# An antibody on the Holliday junction resolvase, read one side chain at a time

## The surface being covered

The antibody sits on a helix of the target and on the highly charged loop that follows it. The helix offers small alanine faces between charged and aromatic residues, while the loop is rich in acids, with a few basic residues among them. The heavy chain mostly covers the loop, and the light chain mostly covers the helix. The target is a Holliday junction resolvase, an enzyme that cuts four-way DNA junctions.

Nothing here was measured: the structures are computed models, and each effect was judged by comparing how a structure prediction model scored the interfaces. In every trial, substitutions were made on the template, meaning the best design so far, and were kept only if the result was predicted to be better. Residues are numbered sequentially along each chain.

Target sequence: MTRTRTRRSAKAAGAWFERTIADYLAAALEDDRIDKRAKTGARDKGDILGVRAHGQRVVIECKNTARLALPEWTNEAHTEANNDDALVGVVIHKRHGVAAPGRQWVAMTVDDLLALISGSRHGHRTEVSE

Starting antibody, heavy and light variable domains: VH: EVQLQQSGPVLVKPGASVKISCKASGYTFTSHDMHWVRQSNGKSLEWIGRIDPEDGDTSYKHNFKDKASLTVDKSSSTAYMELHSLTSEDSAVYYCARSELRYWGQGTTLTVSS VL: QAVVTQESALTTSPGETVTLTCRSSTGADIRQLSTNWVQEKPDHLFTGLIAGTAYRAPGVPARFSGSLIGDKAALTITGAQTEDEAIYFCALRFGDTRVFGGGTKLTVL

Backbone model:
């Protein structure tokens, strides 16, 4: 009987994706301060440590799931960026059918993109319902 | 052009300490870890440790934790390795190498002889 | 504690494809480890060729490639040239640390 995908198999796939992205970024930027986040607590497994832009921290959340949840994902990345006093928080998520790490999707808001380009958070506020 | 220029060869007696320098140029010094590696005669390379020049954070191979001390001087873009309590077993060529081991210094020959 | 194993020597000819390998004695899953490949030419001239197992450093000739083959990391030189005669070291990354292999002397005749 062929075994169905389990929670352990999905967790392993997420860990491989994080390792793949970390290795690619470290190699491409020649910066081995970049690494997969060491496990502390069980809640936040998506972080890659050591990525910087303009000398400032960039929070990276990795998602390797079947469904897209861009608003939820970007909100999580922004919250973690605020907690870490980072320039920006972005999401790298698995592109179905594509193995190459440089061709994976990055999700961010336009304000996130402005921050990456300029090196400054342009007065962006936590979203209000308007 | 990235360059790592190391200090010259050193001859010392057992028990001494030495400080080897590695002056970096051609890139933003604080943006890349500096690694230290030694090559003993007839042996593979041994990784000694690394330092992040931005905040001074270090990691060492277990057997070098009490042997080596890594520091940087940001103003001169220079990394240093101090080696303590030297014995003849420490005679080797010592290299600095930038993050991901892409660029290496020319090596510093250390001879420990009585 | 890990021992990283490489072939001690290999011989090839100009134009041939040669593959050097690198593995951990501990049986660690090589896909969980990042591999660097470093070239030592005469007069202690070291340069990095490959980082992250597969990613060629800028300016490194395209004939050099990194990959995984089974439980080993591999450096392949496609169309070896006489100037490729050198000693090649791999280094496996274990967290913040590196463990070098013993080096492979490549002779190109």
């Amino acid at each position: 009987m062929t075994r169905t995908r389990t929670r352990r198999s999905a967790k392993a796939a997420g860990a491989w994706f994080e390792r793949t992205i970390a290795d690619y970024l470290a190699a491409a930027l020649e910066d081995d301060r970049i690494d997969k986040r060491a496990k502390t607590g069980a809640r936040d497994k998506g972080d890659i440590l050591g990525v910087r832009a303009h000398g400032q921290r960039v929070v990276i959340e990795c998602k390797n799931t079947a469904r897209l949840a861009l608003p939820e994902w970007t909100n999580e990345a922004h919250t973690e960026a605020n907690n870490d006093d980072a320039l920006v928080g972005v999401v790298i998520h698995k592109r179905h059918g594509v193995a190459a790490p440089g061709r994976q999707w990055v999700a961010m808001t336009v304000d996130d993109l402005l921050a990456l380009i300029s090196g400054s958070r342009h007065g962006h506020r936590t979203e209000v319902s308007e | 052009e990235v360059q790592l220029q190391q200090s010259g060869p050193v001859l010392v007696k057992p028990g001494a300490s030495v400080k080897i320098s590695c002056k970096a140029s051609g890139y933003t010094f604080t943006s890349h870890d500096m690694h230290w590696v030694r090559q003993s005669n007839g042996k593979s390379l041994e990784w000694i440790g690394r330092i992040d020049p931005e905040d001074g954070d270090t990691s060492y191979k277990h057997n070098f934790k009490d042997k080596a001390s890594l520091t940087v001087d940001k103003s001169s873009s220079t990394a240093y390795m101090e080696l303590h309590s030297l014995t003849s077993e420490d005679s080797a060529v010592y290299y600095c190498a930038r993050s991901e081991l892409r660029y290496w210094g020319q090596g510093t020959t250390l001879t420990v002889s009585s | 504690q890990a021992v990283v194993t490489q072939e001690s020597a290999l011989t090839t000819s100009p134009g041939e494809t040669v593959t050097l390998t690198c593995r951990s004695s501990t049986g660690a899953d090589i896909r969980q480890l990042s591999t660097n490949w470093v070239q030592e030419k005469p007069d202690h001239l070291f340069t990095g060729l490959i980082a992250g197992t597969a990613y060629r450093a800028p300016g490194v000739p395209a004939r050099f490639s990194g990959s995984l083959i089974g439980d080993k990391a591999a450096l392949t030189i496609t169309g070896a040239q006489t100037e490729d005669e050198a000693i090649y070291f791999c280094a496996l990354r274990f967290g913040d640390t590196r463990v070098f292999g013993g080096g492979t002397k490549l002779t190109v005749l």

## Heavy loops around R33 and D32

Trial 1 combined T30→D in CDR-H1 with D52→V in CDR-H2, both on the heavy chain. With these substitutions in place, the target is predicted to be engaged worse than by the template. Heavy D52 had packed against target R33 and formed a salt bridge with it. V52 still touched R33 but could not pair with its charge. The new acid, D30, found no lasting partner on the target, and hydrogen bonds from heavy S31 and S99 disappeared as well. Losing the charge pair at R33 probably contributed, though the two changes were not separated. The template stayed as it was.

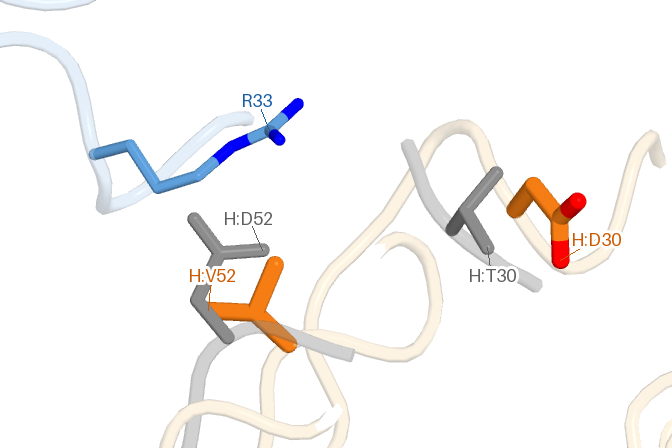
Close-up of heavy T30→D and D52→V beside target R33, with the old side chains in gray, the new ones in orange and the target in blue. Throughout, dashed lines are the polar contacts of just the one model drawn; the text follows the consensus of the predictions, so the two can differ.

Trial 2 made one change in CDR-H3, heavy E100→L. The mutant should bind the target more avidly than the template. E100 had rested against target A26, E30 and D32, and its backbone hydrogen-bonded to D32, but its negative charge lay close to the like charge of D32. L100 kept the packing and the backbone hydrogen bond without that charge. Relief of repulsion between two acids is the likely reason. The E100→L design became the template.

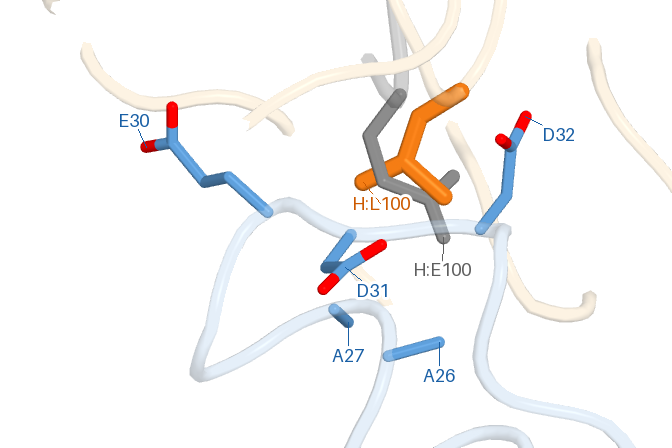
Close-up of heavy E100→L near target A26, A27, E30, D31 and D32.

## Light-chain arginines and heavy CDR-H1

Trial 3 evaluated R31→K and R93→K, both on the light chain. This binder is predicted to bind about as strongly as the template. R31, in CDR-L1, lay against target W16, and K31 did the same. R93, in CDR-L3, hydrogen-bonded to the backbone of D32 and formed a salt bridge with D35; K93 retained both contacts but lost some packing on D35. Each lysine preserved the positive charge, which probably explains why so little changed. The template was not replaced.

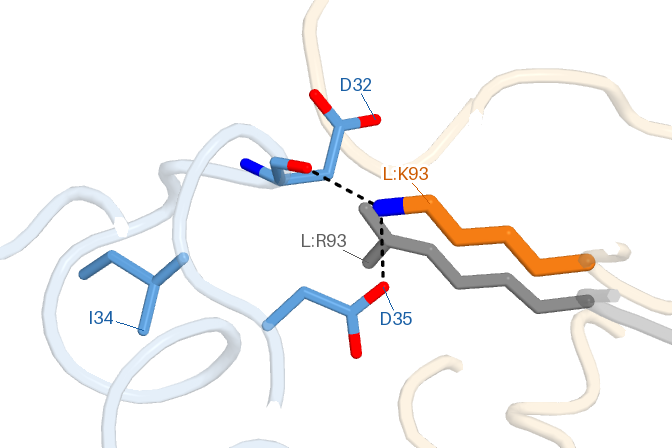
Close-up of light R93→K near target D32, I34 and D35.

Trial 4 paired D33→N in CDR-H1 with L100→V in CDR-H3, both heavy. If these substitutions are made, binding to the target is predicted to be better. D33 had packed on target R33, but it also placed a negative charge near D32. N33 instead formed a hydrogen bond with D32. V100, smaller than leucine, kept its packing on E30 but lost its contacts with A26 and D32. Since the valine touched less, removal of the acid at position 33 is the more plausible source of the gain, but this trial could not isolate it. Both substitutions were carried into the template.

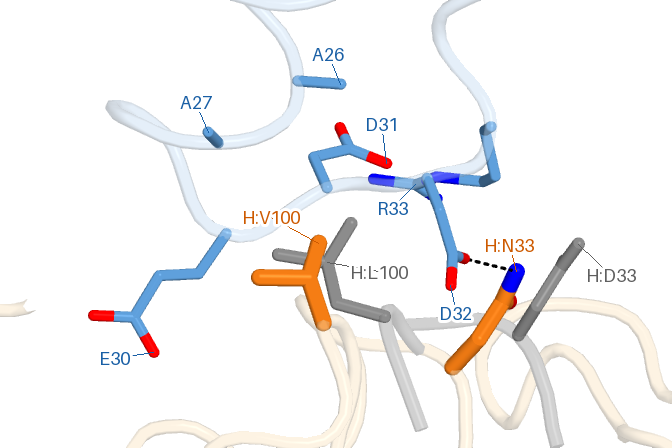
Close-up of heavy D33→N and L100→V near target A26, A27, E30, D31, D32 and R33.

## Light CDR-L2 and its neighbors

Trial 5 placed a large aromatic residue in CDR-L2, light G52→Y. Once it is made, the interaction with the target is predicted to be preserved much as in the template. G52 had made only fleeting contact with the helix, whereas Y52 packed on target D23, A26 and A27. Elsewhere, light S34 lost its hydrogen bond to D23, light Q32 lost its bond to K36, and light A51 moved off A27. The new packing was probably offset by these losses. The template was unchanged.

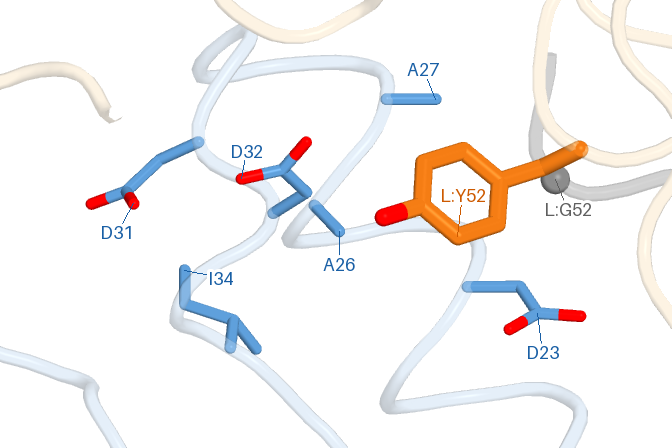
Close-up of light G52→Y near target D23, A26, A27, D31, D32 and I34.

Trial 6 joined heavy S99→T in CDR-H3 to light G52→S in CDR-L2. With both in place, the target is predicted to be engaged far worse than by the template. S99 had hydrogen-bonded to the backbone of target E30 and D32. T99 kept the bond to the D32 backbone and added one to the D32 side chain, but lost E30. S52 gained packing on D23 and a hydrogen bond to its backbone. Meanwhile, heavy V100 no longer packed on E30, and light A51 left A27. These contacts do not account for so large a drop, and the trial does not show which substitution caused it. Neither was kept.

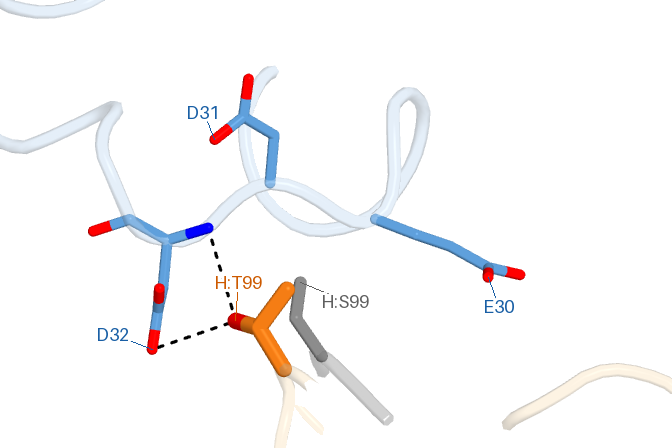
Close-up of heavy S99→T near target E30, D31 and D32.

Trial 7 tested Y55→F in CDR-L2 with R93→K in CDR-L3, both light. The mutant should bind the target about as well as the template does. Y55 packed on target Y24, A27 and A28, and F55 covered the same three residues. K93 held its salt bridge with D35 but gave up hydrogen bonds to the backbone of D32 and I34. At position 55 the aromatic ring, rather than the hydroxyl, probably does most of the work. The template stood.

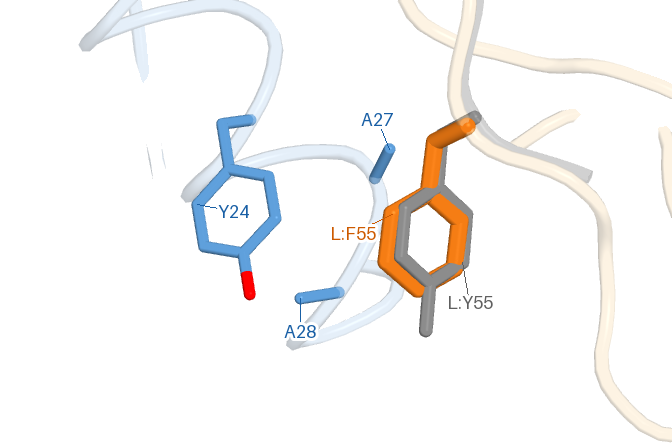
Close-up of light Y55→F near target Y24, A27 and A28.

## The CDR-H3 tip and light CDR-L1

Trial 8 evaluated V100→L and Y103→N, both in heavy CDR-H3. This binder is predicted to bind about as strongly as the template. V100 had packed on target E30; L100 reached A26 and D32 too, and its backbone hydrogen-bonded to D32. Y103 had touched E30 only in passing, and N103 did not touch the target steadily. Heavy R102 lost its salt bridge with E30, while heavy E54 gained salt bridges with R33 and R52. Gains and losses of charge pairing may have balanced. The template was retained.

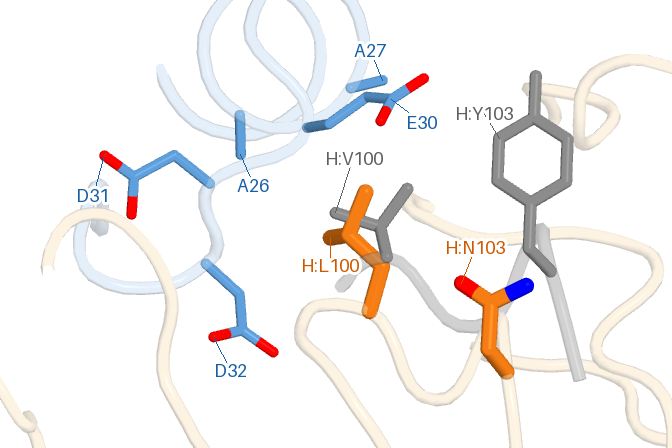
Close-up of heavy V100→L and Y103→N near target A26, A27, E30, D31 and D32.

Trial 9 changed one residue of CDR-L1, light S34→N. If this is made, binding to the target is likely to be comparable, according to the model. S34 hydrogen-bonded to target D23 on the helix, and N34 kept that bond while also packing on D23. In exchange, light Q32 lost its hydrogen bond to K36, and light R93 lost its packing on D35. Both side chains are polar and can hydrogen-bond to an acid, which fits the small effect. The template did not change.

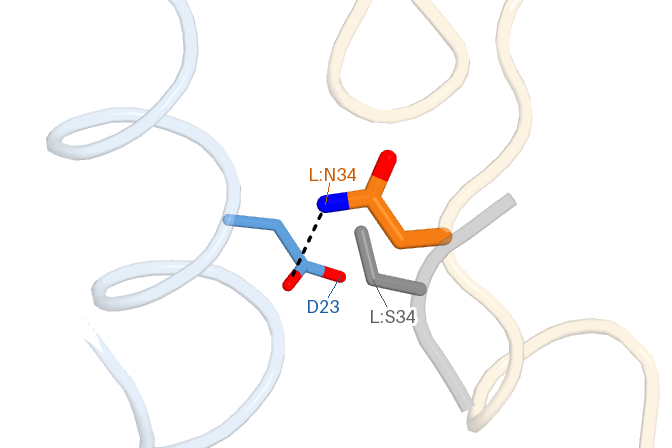
Close-up of light S34→N beside target D23.

## Partners for E30, D32 and D35

Trial 10 exchanged one base for another in CDR-H3, heavy R98→K. Once this is made, the interaction with the target is predicted to be preserved about as in the template. R98 formed a salt bridge with target E30, and K98 formed it too. Positive charge opposite E30 was probably the feature that counted, and lysine supplied it. The arginine remained in the template.

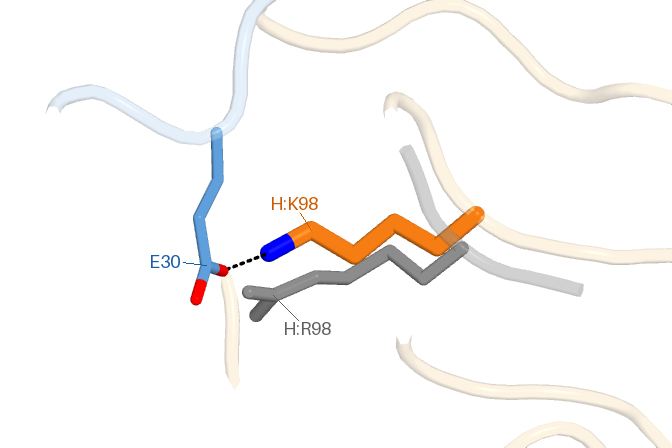
Close-up of heavy R98→K beside target E30.

Trial 11 returned to CDR-L3 with light R93→H. With H93 in place, the target is predicted to be engaged about as well as by the template. R93 had bonded to the backbone of target D32 and I34 and paired with D35, yet H93 made no steady contact at all. Heavy E54 gained salt bridges with R33 and R52, which may have compensated. Position 93 therefore looked more tolerant than its many contacts implied. Arginine was kept.

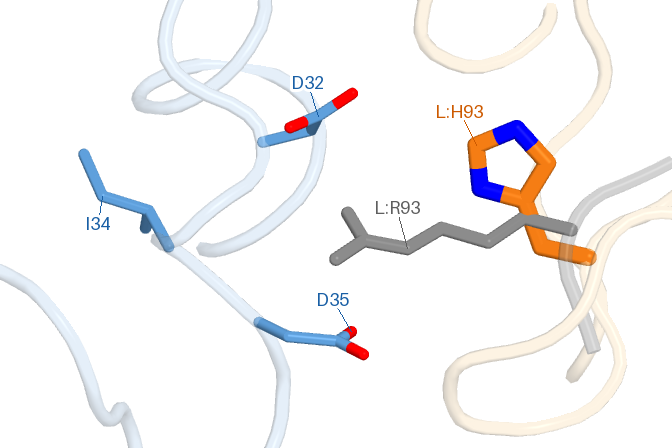
Close-up of light R93→H near target D32, I34 and D35.

Trial 12 revisited CDR-H1 with heavy N33→L. The mutant should bind the target about as well as the template does. N33 hydrogen-bonded to target D32; L33 lost that bond and packed on D32 and R33 instead. Asparagine and leucine differ greatly in polarity, but neither brings a negative charge close to D32, and that shared feature may matter most here. The template kept N33.

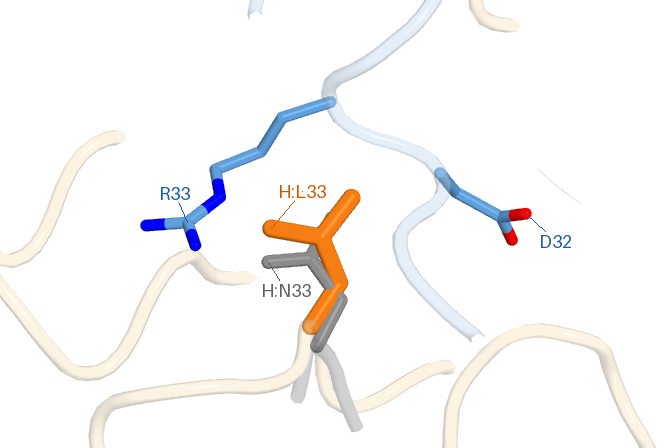
Close-up of heavy N33→L near target D32 and R33.

## CDR-H3 and CDR-L1 against the loop and helix

Trial 13 evaluated S99→Y with V100→A, adjacent residues in heavy CDR-H3. This binder is predicted to bind more weakly than the template. S99 had hydrogen-bonded to the backbone of target E30 and D32. Y99 replaced those bonds with broad packing on A26, E30, D31 and D32. V100 had packed on E30, but A100 was too short to keep a steady contact. Heavy R102 also lost its salt bridge with E30. Trading polar bonds for aromatic bulk beside so many acids was probably unfavorable, though the alanine may share the blame. Both substitutions were dropped.

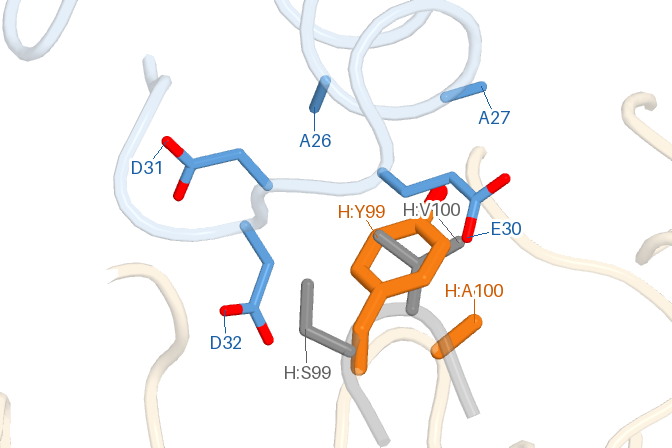
Close-up of heavy S99→Y and V100→A near target A26, A27, E30, D31 and D32.

Trial 14 combined S34→T in CDR-L1 with A57→L in CDR-L2, both light. If these substitutions are made, binding to the target is predicted to be better. S34 had hydrogen-bonded to target D23; T34 bonded to both D23 and R19 and packed on D23. A57 had no steady contact, and L57 only grazed A27. Threonine keeps serine's hydroxyl and adds a methyl group, so it may well have helped, but the leucine's share is unknown. Both were carried forward.

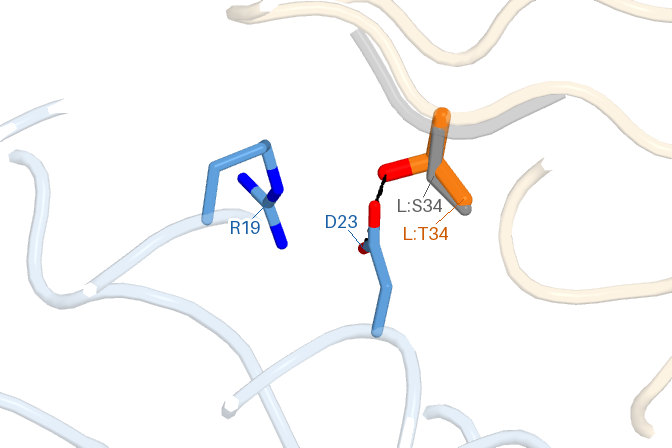
Close-up of light S34→T near target R19 and D23.

## The design that resulted

The best design was the one from trial 14. It differs from the start by heavy D33→N and E100→V and light S34→T and A57→L, and it is predicted to bind far better than the starting antibody.

Final design, heavy and light variable domains: VH: EVQLQQSGPVLVKPGASVKISCKASGYTFTSHNMHWVRQSNGKSLEWIGRIDPEDGDTSYKHNFKDKASLTVDKSSSTAYMELHSLTSEDSAVYYCARSVLRYWGQGTTLTVSS VL: QAVVTQESALTTSPGETVTLTCRSSTGADIRQLTTNWVQEKPDHLFTGLIAGTAYRLPGVPARFSGSLIGDKAALTITGAQTEDEAIYFCALRFGDTRVFGGGTKLTVL

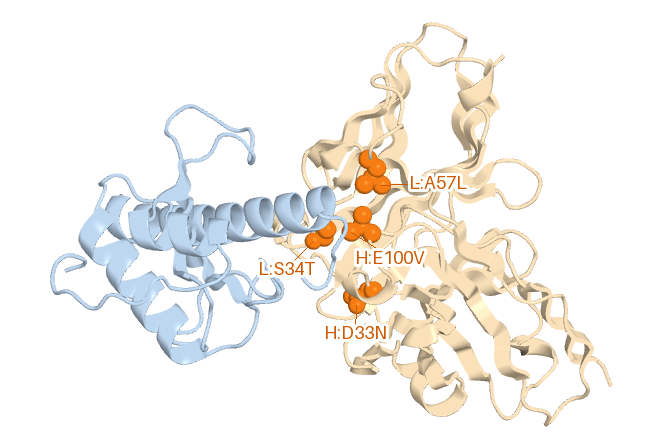
The whole final complex, with the target in pale blue, the binder in pale orange and the side chains that differ from the start as orange spheres.

## What this target wants from a binder

The predictions favor a heavy chain that matches the loop's charges. Target R33 calls for acids, supplied by heavy D52 and E54; the trial that removed D52 was predicted to be worse, although T30 changed with it. Target E30 calls for bases, supplied by heavy R98 and R102, and lysine served equally well at 98.

Near target D32, acids are best avoided. At heavy 100, leucine was favored over glutamate, and valine and leucine then looked similar, though valine was never tested alone. At heavy 33, either asparagine or leucine appears suitable. Heavy S99 is best left small and polar, since both trials that enlarged it were predicted to be worse, each with a second substitution present.

On the helix, light position 55 favors an aromatic ring over Y24, A27 and A28, and light 31 a positive charge beside W16. Light 34 suits a small polar residue facing D23, with threonine promising but not isolated from A57→L. Light 93 is permissive, and contact alone is a poor guide: Y52 added packing without a predicted gain, and H93 gave up its contacts without a predicted loss.